Mutations in a minibinder against ribosomal protein eL30

Target, large ribosomal subunit protein eL30 from amniotes: MVAAKKTKKSLESINSRLQLVMKSGKYVLGYKQTLKMIRQGKAKLVILANNCPALRKSKIEYYTMLAKTGVHHYSGNNIELGTACGKYYRVCTLAIIDPGDSDIIRSMPEQTGEK

Starting binder, 73 residues: DDDEEEMEELIEDLTAPGPPAYPMIRFLAQTLGRRDPEILRKFIRFLRRQLETKGDKLSPETVEAIRRVLDEI

The two are predicted to dock like this:
């Protein structure tokens, strides 16, 4: 059950929260840097594009399971995720080190919304 | 292609200090089987090639982990 009144509508905008991370927080973009941050315990949340290669997804999931790092499966592809990060290049994988002013980590619904 | 590049990077994980090789290889095989059976087949071929071509360069623990996963599937 969602208790928030007005906040339900604001929880739908992962892109806005991600943009705030890009402006106010710390992050890494790209598979190797993301994996490195996960293994070092510095990643607070990992975001994967929907077209991230299957082996890459599985390997990320393994290391995030060990580190207890949250993973969000972004609904868009690596072009859309790159654009959401404010970049002119594709982003398949990224890690958030410090969300800054963003509530992106607290807002993770785990692709719920059944119904 | 992208799968080949990722397989190459997996060698570094298999030879590096870190989590035990068997749990990682098993997890990859299981999750790949659910995601993309074709990629799982490529992963299995990759593992067999490593045993055939680099078996004496891999640690005994890694060799045994690969053999266990291959026997289970």

The site centred on a helical stretch of the target from Ala54 to Met65, with nonpolar surface at Leu55 and Tyr62 and charges at Arg56, Lys57, Lys59 and Glu61. The binder met it mainly through helices 1 and 2. All structures and changes in binding were computed, and none was checked by experiment. Each mutant was built on the baseline, the best design up to that point.

Mutant 1. Glu6Arg and Met7Ser changed helix 1. Both original residues touched the target's Leu55, and Glu6 formed a salt bridge with its Arg56. Judged against the baseline, the predicted hold on the target was far looser. No reliable pose emerged. Charge repulsion from Arg56 or the loss of methionine's nonpolar contact could have been responsible. The baseline stayed.

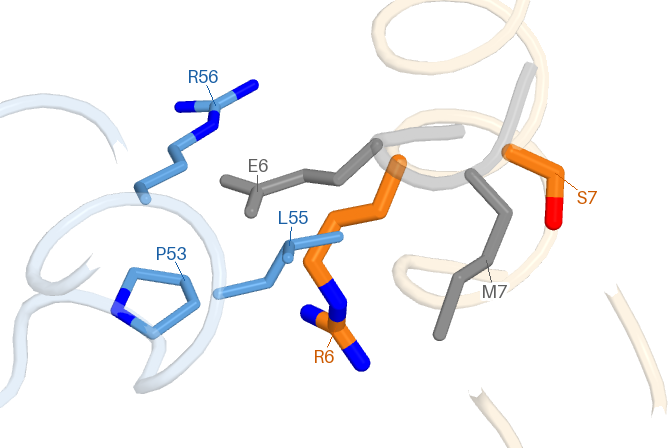
Glu6Arg and Met7Ser near the target's Leu55 and Arg56, with old side chains gray, new ones orange and target residues blue. Only one of the repeated predictions is pictured each time, with dashes for its possible hydrogen bonds; the text follows the consensus of the predictions, so the two can differ.

Mutant 2. Phe27Val and Leu32Phe changed helix 2. Phe27 had rested against the target's Glu61, Tyr62 and Met65, and Leu32 against its Ala54 and Leu55. The pair appeared highly detrimental to predicted binding and was dropped. The complex could not be modelled with confidence. Valine may have been too small to replace the ring, or phenylalanine too bulky for the leucine's place.

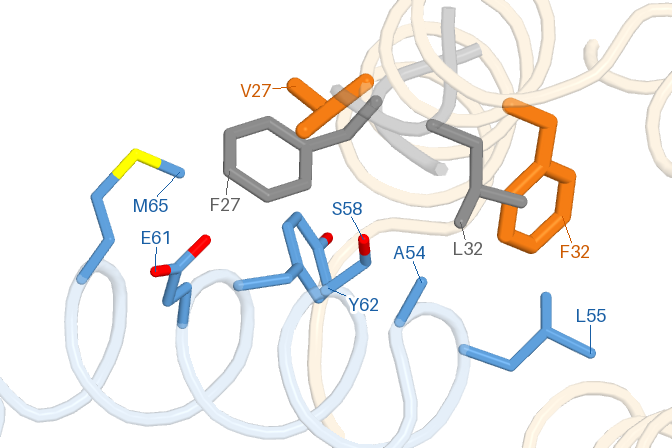
Leu32Phe and Phe27Val beside the target's Ala54, Leu55, Glu61, Tyr62 and Met65.

Mutant 3. Met24Val and Phe27Asn replaced two helix 2 residues that shared the target's Tyr62, with Met24 also reaching its Tyr63. These mutations were expected to weaken the complex greatly and were not kept. There was no dependable pose to inspect, but both shortened side chains, plausibly leaving the target's tyrosines poorly covered.

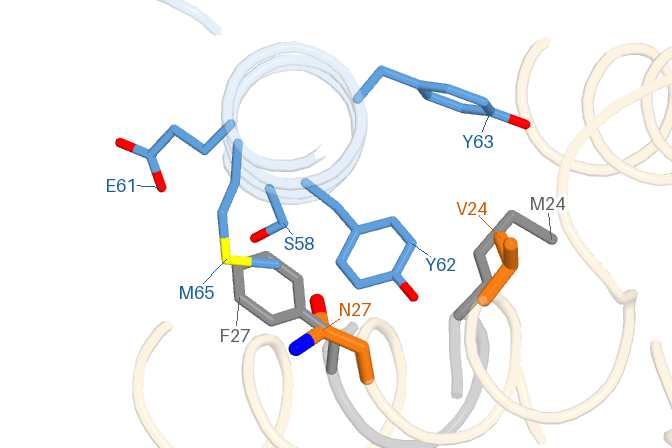
Phe27Asn and Met24Val with the target's Glu61, Tyr62, Tyr63 and Met65.

Mutant 4. Glu9Ala in helix 1 was paired with Phe27Met. Glu9 had only grazed the target's Tyr31, Lys32 and Lys59, while Phe27 lay against its Glu61, Tyr62 and Met65. With these mutations, the binder was predicted to bind much less avidly, and the baseline stood. The binding arrangement was uncertain. Since Glu9 made so little contact, losing the ring seemed the likelier cause, despite methionine being hydrophobic too.

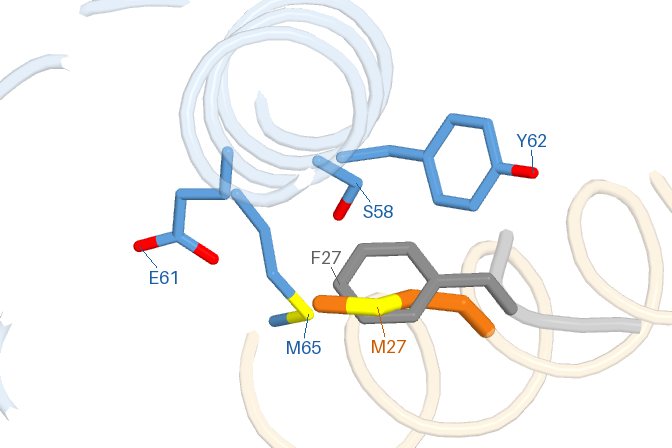
Phe27Met near the target's Glu61, Tyr62 and Met65.

Mutant 5. Phe27Lys and Arg35Ile both lay in helix 2. Phe27 had covered the target's Tyr62 patch. Arg35 had touched the target's Ala54 and Lys57, hydrogen bonded to its Ser58 and paired with its Glu61. Predicted affinity fell far below the baseline, and the mutant was discarded. No trustworthy pose was obtained. Lysine put a charge on a largely nonpolar patch, and isoleucine could make neither of arginine's polar bonds, so either might have contributed.

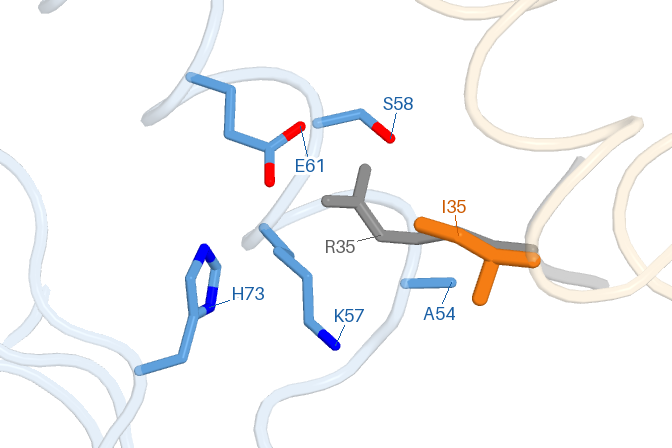
Arg35Ile with the target's Ala54, Lys57, Ser58 and Glu61.

Mutant 6. Pro20Lys, in the loop before helix 2, accompanied Arg35Gln. Pro20 had brushed the target's Tyr62, and Arg35 had bonded to its Ser58 and Glu61. The main finding was that the pair left the predicted interaction about the same, so the baseline was retained. Lys20 remained marginal. Gln35 kept the hydrogen bond to Ser58 and the contact with Ala54 but gave up the salt bridge, which therefore seemed dispensable. The binder's Ile39 also reached the target's Ala54, while its Pro19 left the target's Leu66.

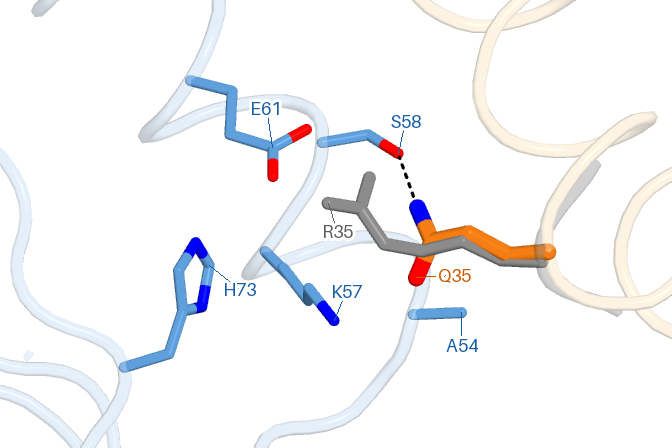
Arg35Gln with the target's Ala54, Lys57, Ser58 and Glu61.

Mutant 7. Leu28Met and Leu32Met exchanged two leucines in helix 2. Leu28 had contacted the target's Leu55, Ser58 and Lys59, and Leu32 its Ala54 and Leu55. Compared with the baseline, the modelled grip was looser, and neither mutation was kept. Met28 retained its partners, but Met32 lost Ala54. Flexible, unbranched methionines may have fitted this surface less snugly than leucines.

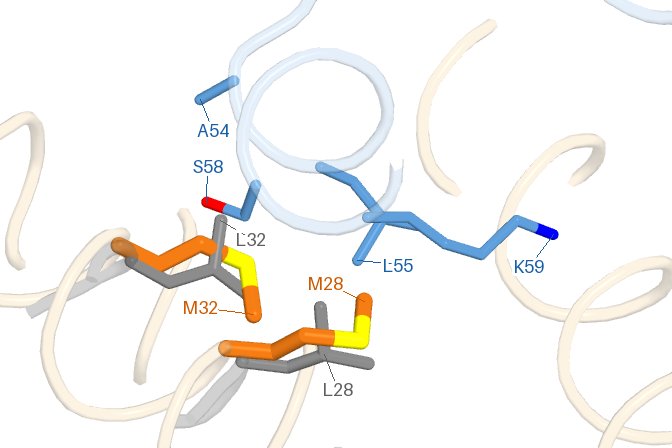
Leu28Met and Leu32Met against the target's Ala54, Leu55, Ser58 and Lys59.

Mutant 8. Glu6Tyr and Leu32Tyr introduced a ring into each of helices 1 and 2. Both original residues touched the target's Leu55, with Glu6 also pairing with its Arg56 and Leu32 meeting its Ala54. The combination appeared very harmful to computed binding and was set aside. The binder could not be placed reliably. As in mutant 2, a ring at position 32 may have crowded the interface, although Tyr6 could not be excluded as a cause.

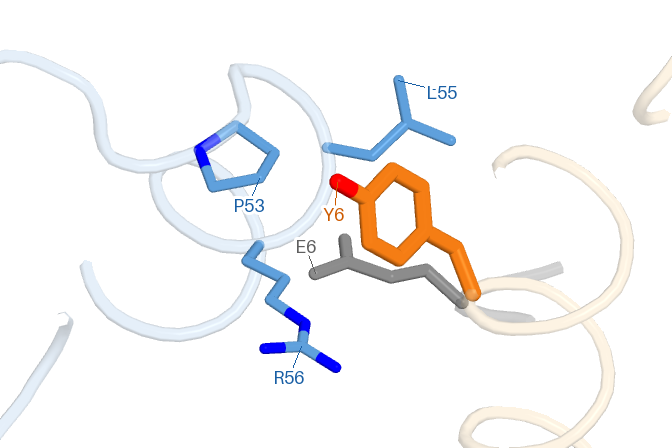
Glu6Tyr near the target's Pro53, Leu55 and Arg56.

Mutant 9. Phe27Tyr and Leu28Gln altered neighbours in helix 2. Phe27 had faced the target's Glu61, Tyr62 and Met65, and Leu28 its Leu55, Ser58 and Lys59. The complex was expected to be much weaker, so the baseline held. No convincing pose was found. Both mutations added polar groups to the middle of the interface, where burial without bonding partners would be costly. Whether tyrosine alone could be tolerated remained unknown.

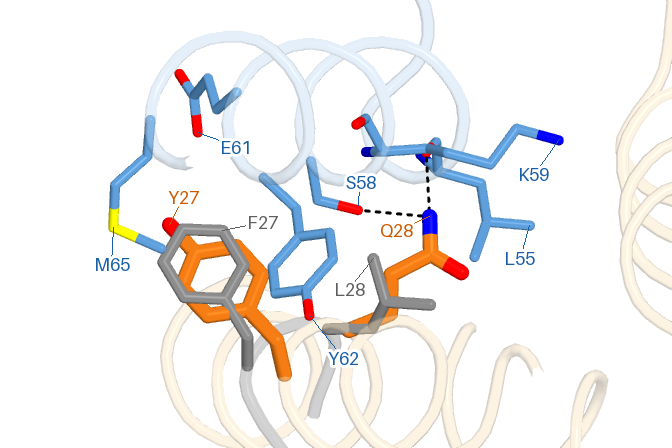
Phe27Tyr and Leu28Gln with the target's Leu55, Ser58, Lys59, Glu61, Tyr62 and Met65.

Mutant 10. Met7Phe and Glu9Pro changed helix 1, where Met7 touched the target's Leu55 and Glu9 skirted its Tyr31, Lys32 and Lys59. With this pair, the binder was predicted to bind less avidly, and it was not adopted. The binder's Phe7, Pro9 and Leu10 all met Leu55, and the Pro9 backbone hydrogen bonded to Lys59. However, the binder's Glu6 lost its contact with Leu55 and its salt bridge to the target's Arg56, and Pro19 left the target's Leu66. Proline, which lacks the backbone NH that a helix uses, may have distorted helix 1.

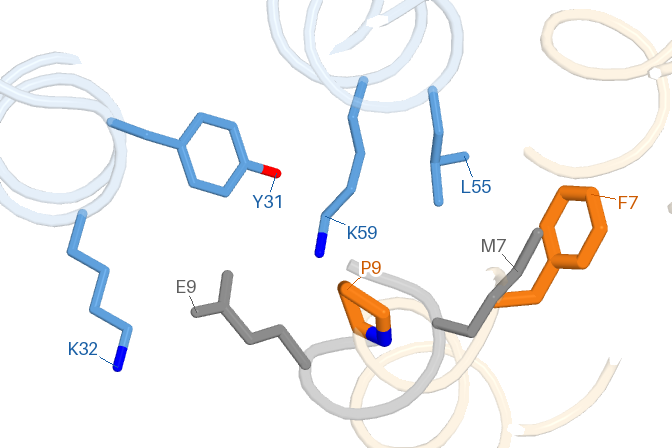
Glu9Pro and Met7Phe near the target's Tyr31, Lys32, Leu55 and Lys59.

Mutant 11. Glu6Met in helix 1 came with Pro23Thr in helix 2. Glu6 had engaged the target's Leu55 and Arg56, while Pro23 had only skimmed its Tyr62. Computed affinity roughly matched the baseline, which remained in place. Met6 kept the Leu55 contact without the salt bridge, and Thr23 stayed peripheral. An acid at position 6 thus seemed optional here, perhaps because nonpolar contact could compensate.

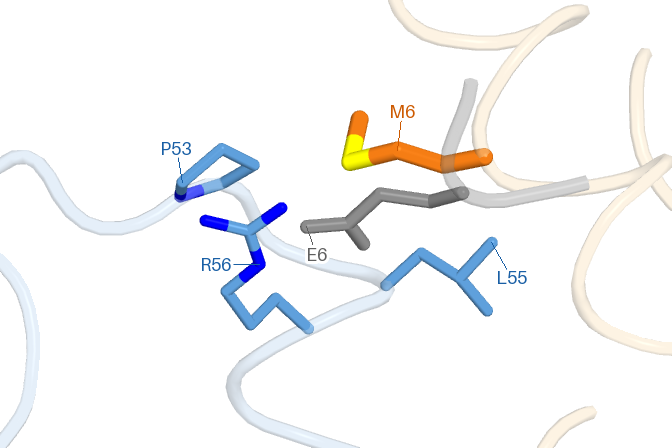
Glu6Met beside the target's Pro53, Leu55 and Arg56.

Mutant 12. Asp3Phe and Glu9Asp both lay in helix 1. Asp3 had no lasting target contact, and Glu9 only faint ones with the target's Tyr31, Lys32 and Lys59. The result to note was a stronger predicted interaction, and this mutant became the baseline. Phe3 settled against the target's Leu55, and Asp9 formed a salt bridge with Lys32. Either new contact could explain the gain. Elsewhere, the binder's Leu28 lost touch with Leu55, and its Arg35 came close to the like charge of the target's Lys57.

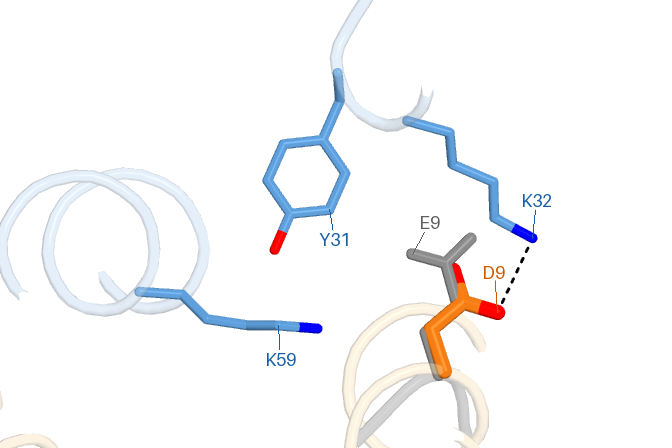
Glu9Asp with the target's Tyr31, Lys32 and Lys59.

Mutant 13. Arg35Tyr in helix 2 was combined with Ile39Val in helix 3. Arg35 had touched the target's Ala54 and bonded to its Ser58 and Glu61, but sat near its positive Lys57. Ile39 had no consistent contact. Against the baseline, the predicted hold was firmer, and both mutations were carried forward. Tyr35 lay along Lys57 and Glu61 and hydrogen bonded to the latter, while Val39 reached Ala54. The binder's Arg34 took up a salt bridge with Glu61, and its Leu32 met Ser58. Relieving repulsion while keeping Glu61 paired may have helped, though the two mutations were not separated.

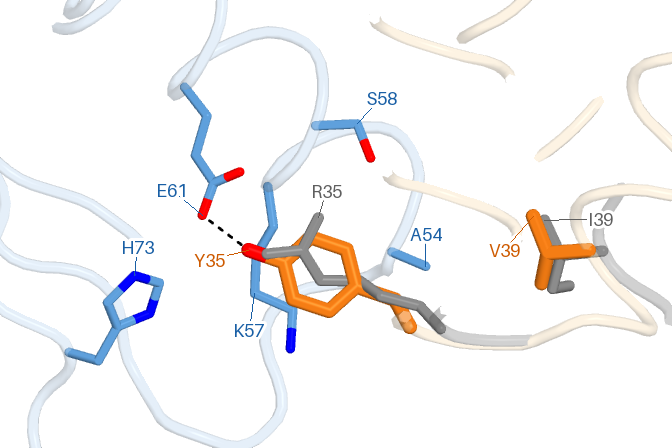
Arg35Tyr and Ile39Val near the target's Ala54, Lys57, Ser58 and Glu61.

Mutant 14. Glu6Asp and Asp13Glu shortened one helix 1 acid and lengthened another. Glu6 had touched the target's Leu55 and paired with its Arg56, and Asp13 in this baseline paired only with its Lys59. The exchange appeared beneficial to modelled binding and became the new baseline. Asp6 left Leu55 but kept its salt bridge. Glu13 bridged to the target's Arg39 as well as Lys59, and both touched and hydrogen bonded to its Tyr63. The extra reach at position 13 seemed the likelier source of the gain.

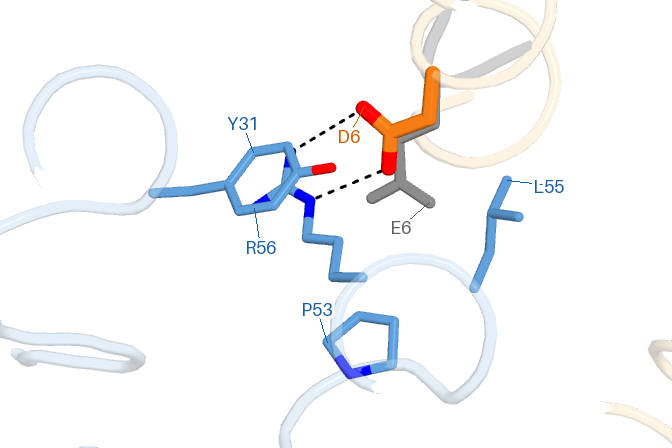
Glu6Asp with the target's Tyr31, Pro53, Leu55 and Arg56.

Mutant 15. Glu13Met in helix 1 was paired with Met24Leu in helix 2. Glu13 had bonded to the target's Arg39, Lys59 and Tyr63, and Met24 had spanned its Lys59, Tyr62 and Tyr63. The mutations were expected to weaken the complex and were not retained. Met13 touched the same residues as glutamate but made no salt bridge or hydrogen bond, and Leu24 reached only Tyr62. Lost charge pairing, reduced reach or both probably accounted for the decline.

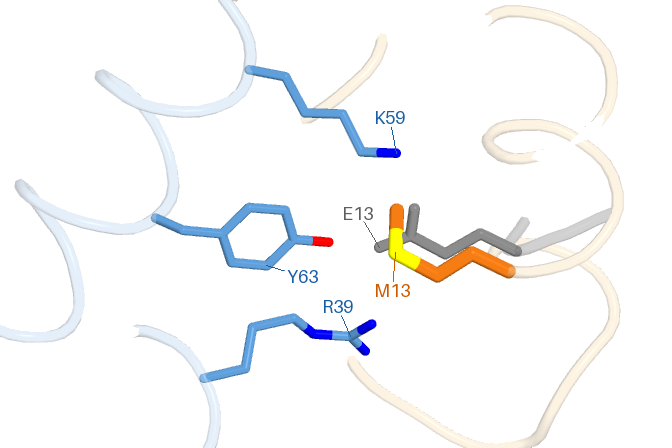
Glu13Met among the target's Arg39, Lys59 and Tyr63.

Mutant 16. Asp2Glu, at the start of helix 1, came with Pro20Ser in the loop. Asp2 had just grazed the target's Arg56, and Pro20 made no sustained contact in this baseline. The binder was predicted to bind much as before, and the baseline was unchanged. Glu2 gained a salt bridge with Arg56, while Ser20 stayed clear of the target. The new bridge may have added little because the binder's Asp6 already paired with that arginine.

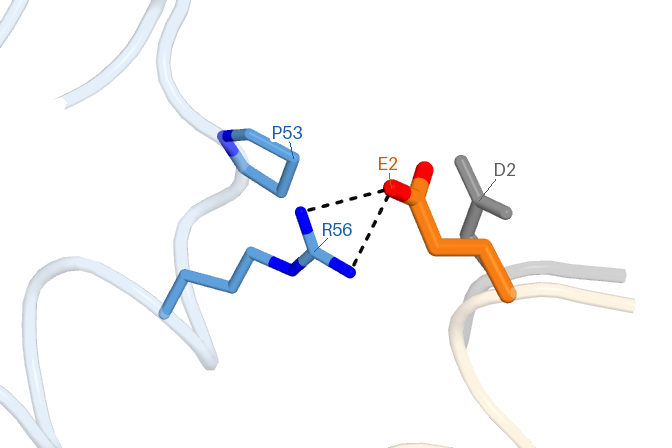
Asp2Glu near the target's Pro53 and Arg56.

Mutant 17. Gln30Arg and Leu32Ile changed helix 2. Gln30 had no regular target contact, whereas Leu32 met the target's Ala54, Leu55 and Ser58. Predicted affinity was about level with the baseline, so neither mutation was taken up. Arg30 remained out of contact. Ile32 lost Ala54 but kept the others, adding a backbone hydrogen bond to Ser58. The binder's Tyr35 picked up Ala54, and its Arg34 lost the bridge to the target's Glu61. A branched aliphatic residue of leucine's size seemed acceptable at position 32.

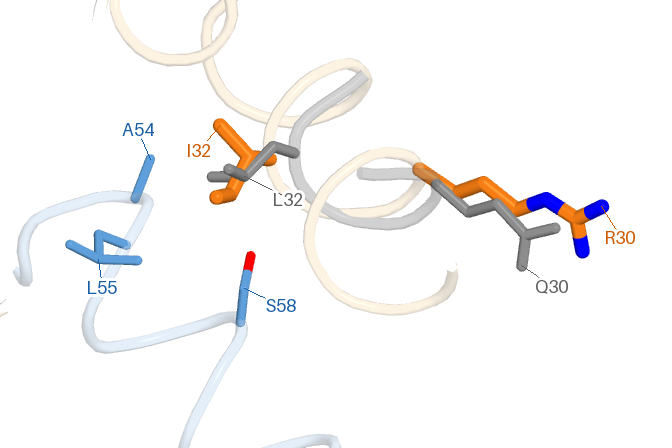
Leu32Ile and Gln30Arg with the target's Ala54, Leu55 and Ser58.

Mutant 18. Asp6Ser in helix 1 was combined with Phe27Met in helix 2. Asp6 had paired with the target's Arg56, and Phe27 had rested on its Glu61, Tyr62 and Met65. The key point was a much weaker predicted interaction, and the baseline stayed. Ser6 touched the target's Leu55 but lost the salt bridge, while Met27 kept the ring's partners. The binder's Met24, Val39 and Phe43 lost the target's Lys59, Ala54 and Leu55, respectively. As mutant 11 had tolerated losing that bridge and mutant 4 also carried Phe27Met, a poorer fit at position 27 seemed the more probable cause.

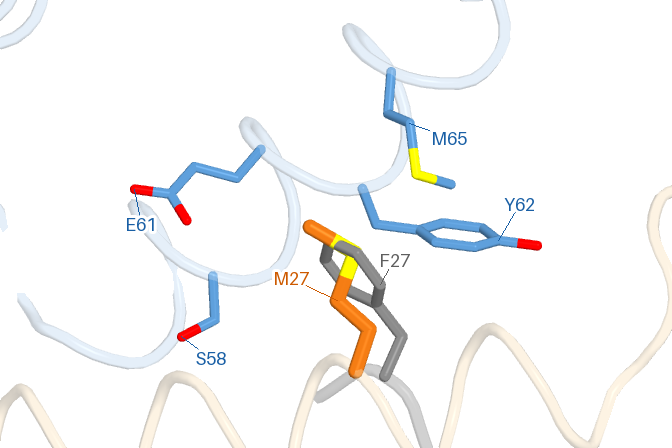
Phe27Met against the target's Ser58, Glu61, Tyr62 and Met65.

The best design was mutant 14, carrying Asp3Phe, Glu6Asp, Glu9Asp, Asp13Glu, Arg35Tyr and Ile39Val. It was predicted to bind far better than the starting binder, and its interface was modelled with confidence.

Final binder: DDFEEDMEDLIEELTAPGPPAYPMIRFLAQTLGRYDPEVLRKFIRFLRRQLETKGDKLSPETVEAIRRVLDEI

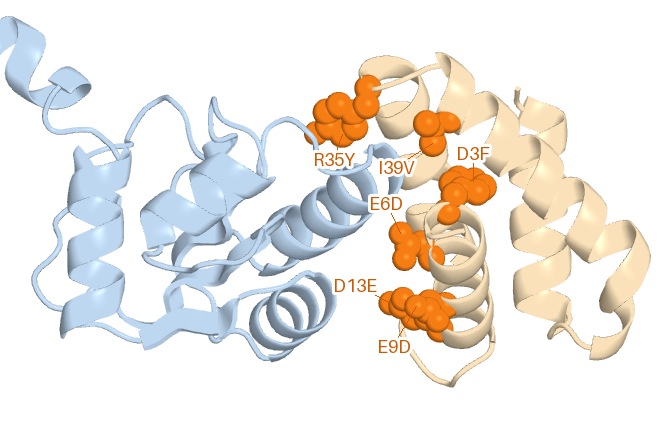
The final complex, with the target pale blue, the binder pale orange and side chains that differ from the start shown as orange spheres.

The predictions favored a hydrophobic centre on the binder: Phe27 against the target's Glu61, Tyr62 and Met65, a long Met24 reaching its Tyr63, leucine at 28, and leucine or isoleucine at 32. Every mutant that replaced Phe27 fared far worse, although each carried a second mutation. The binder's Phe3, Met7, Val39 and Phe43 extended the nonpolar cover over the target's Ala54 and Leu55.

Around that centre, the predictions favored binder acids facing the target's basic residues: Glu13 for Arg39 and Lys59, Asp9 for Lys32 and, less strictly, Asp6 for Arg56. On helix 2, the binder's Thr31 hydrogen bonded to the target's Ser58, and an uncharged Tyr35 lay beside its Lys57 while sharing its Glu61 with the binder's Arg34. Since mutations came in pairs, these preferences were inferences. The changes to avoid, on the same evidence, were replacing Phe27, shortening Met24, removing the charge at 13, and introducing a ring at 32, a polar residue at 28, arginine at 6 or proline within helix 1.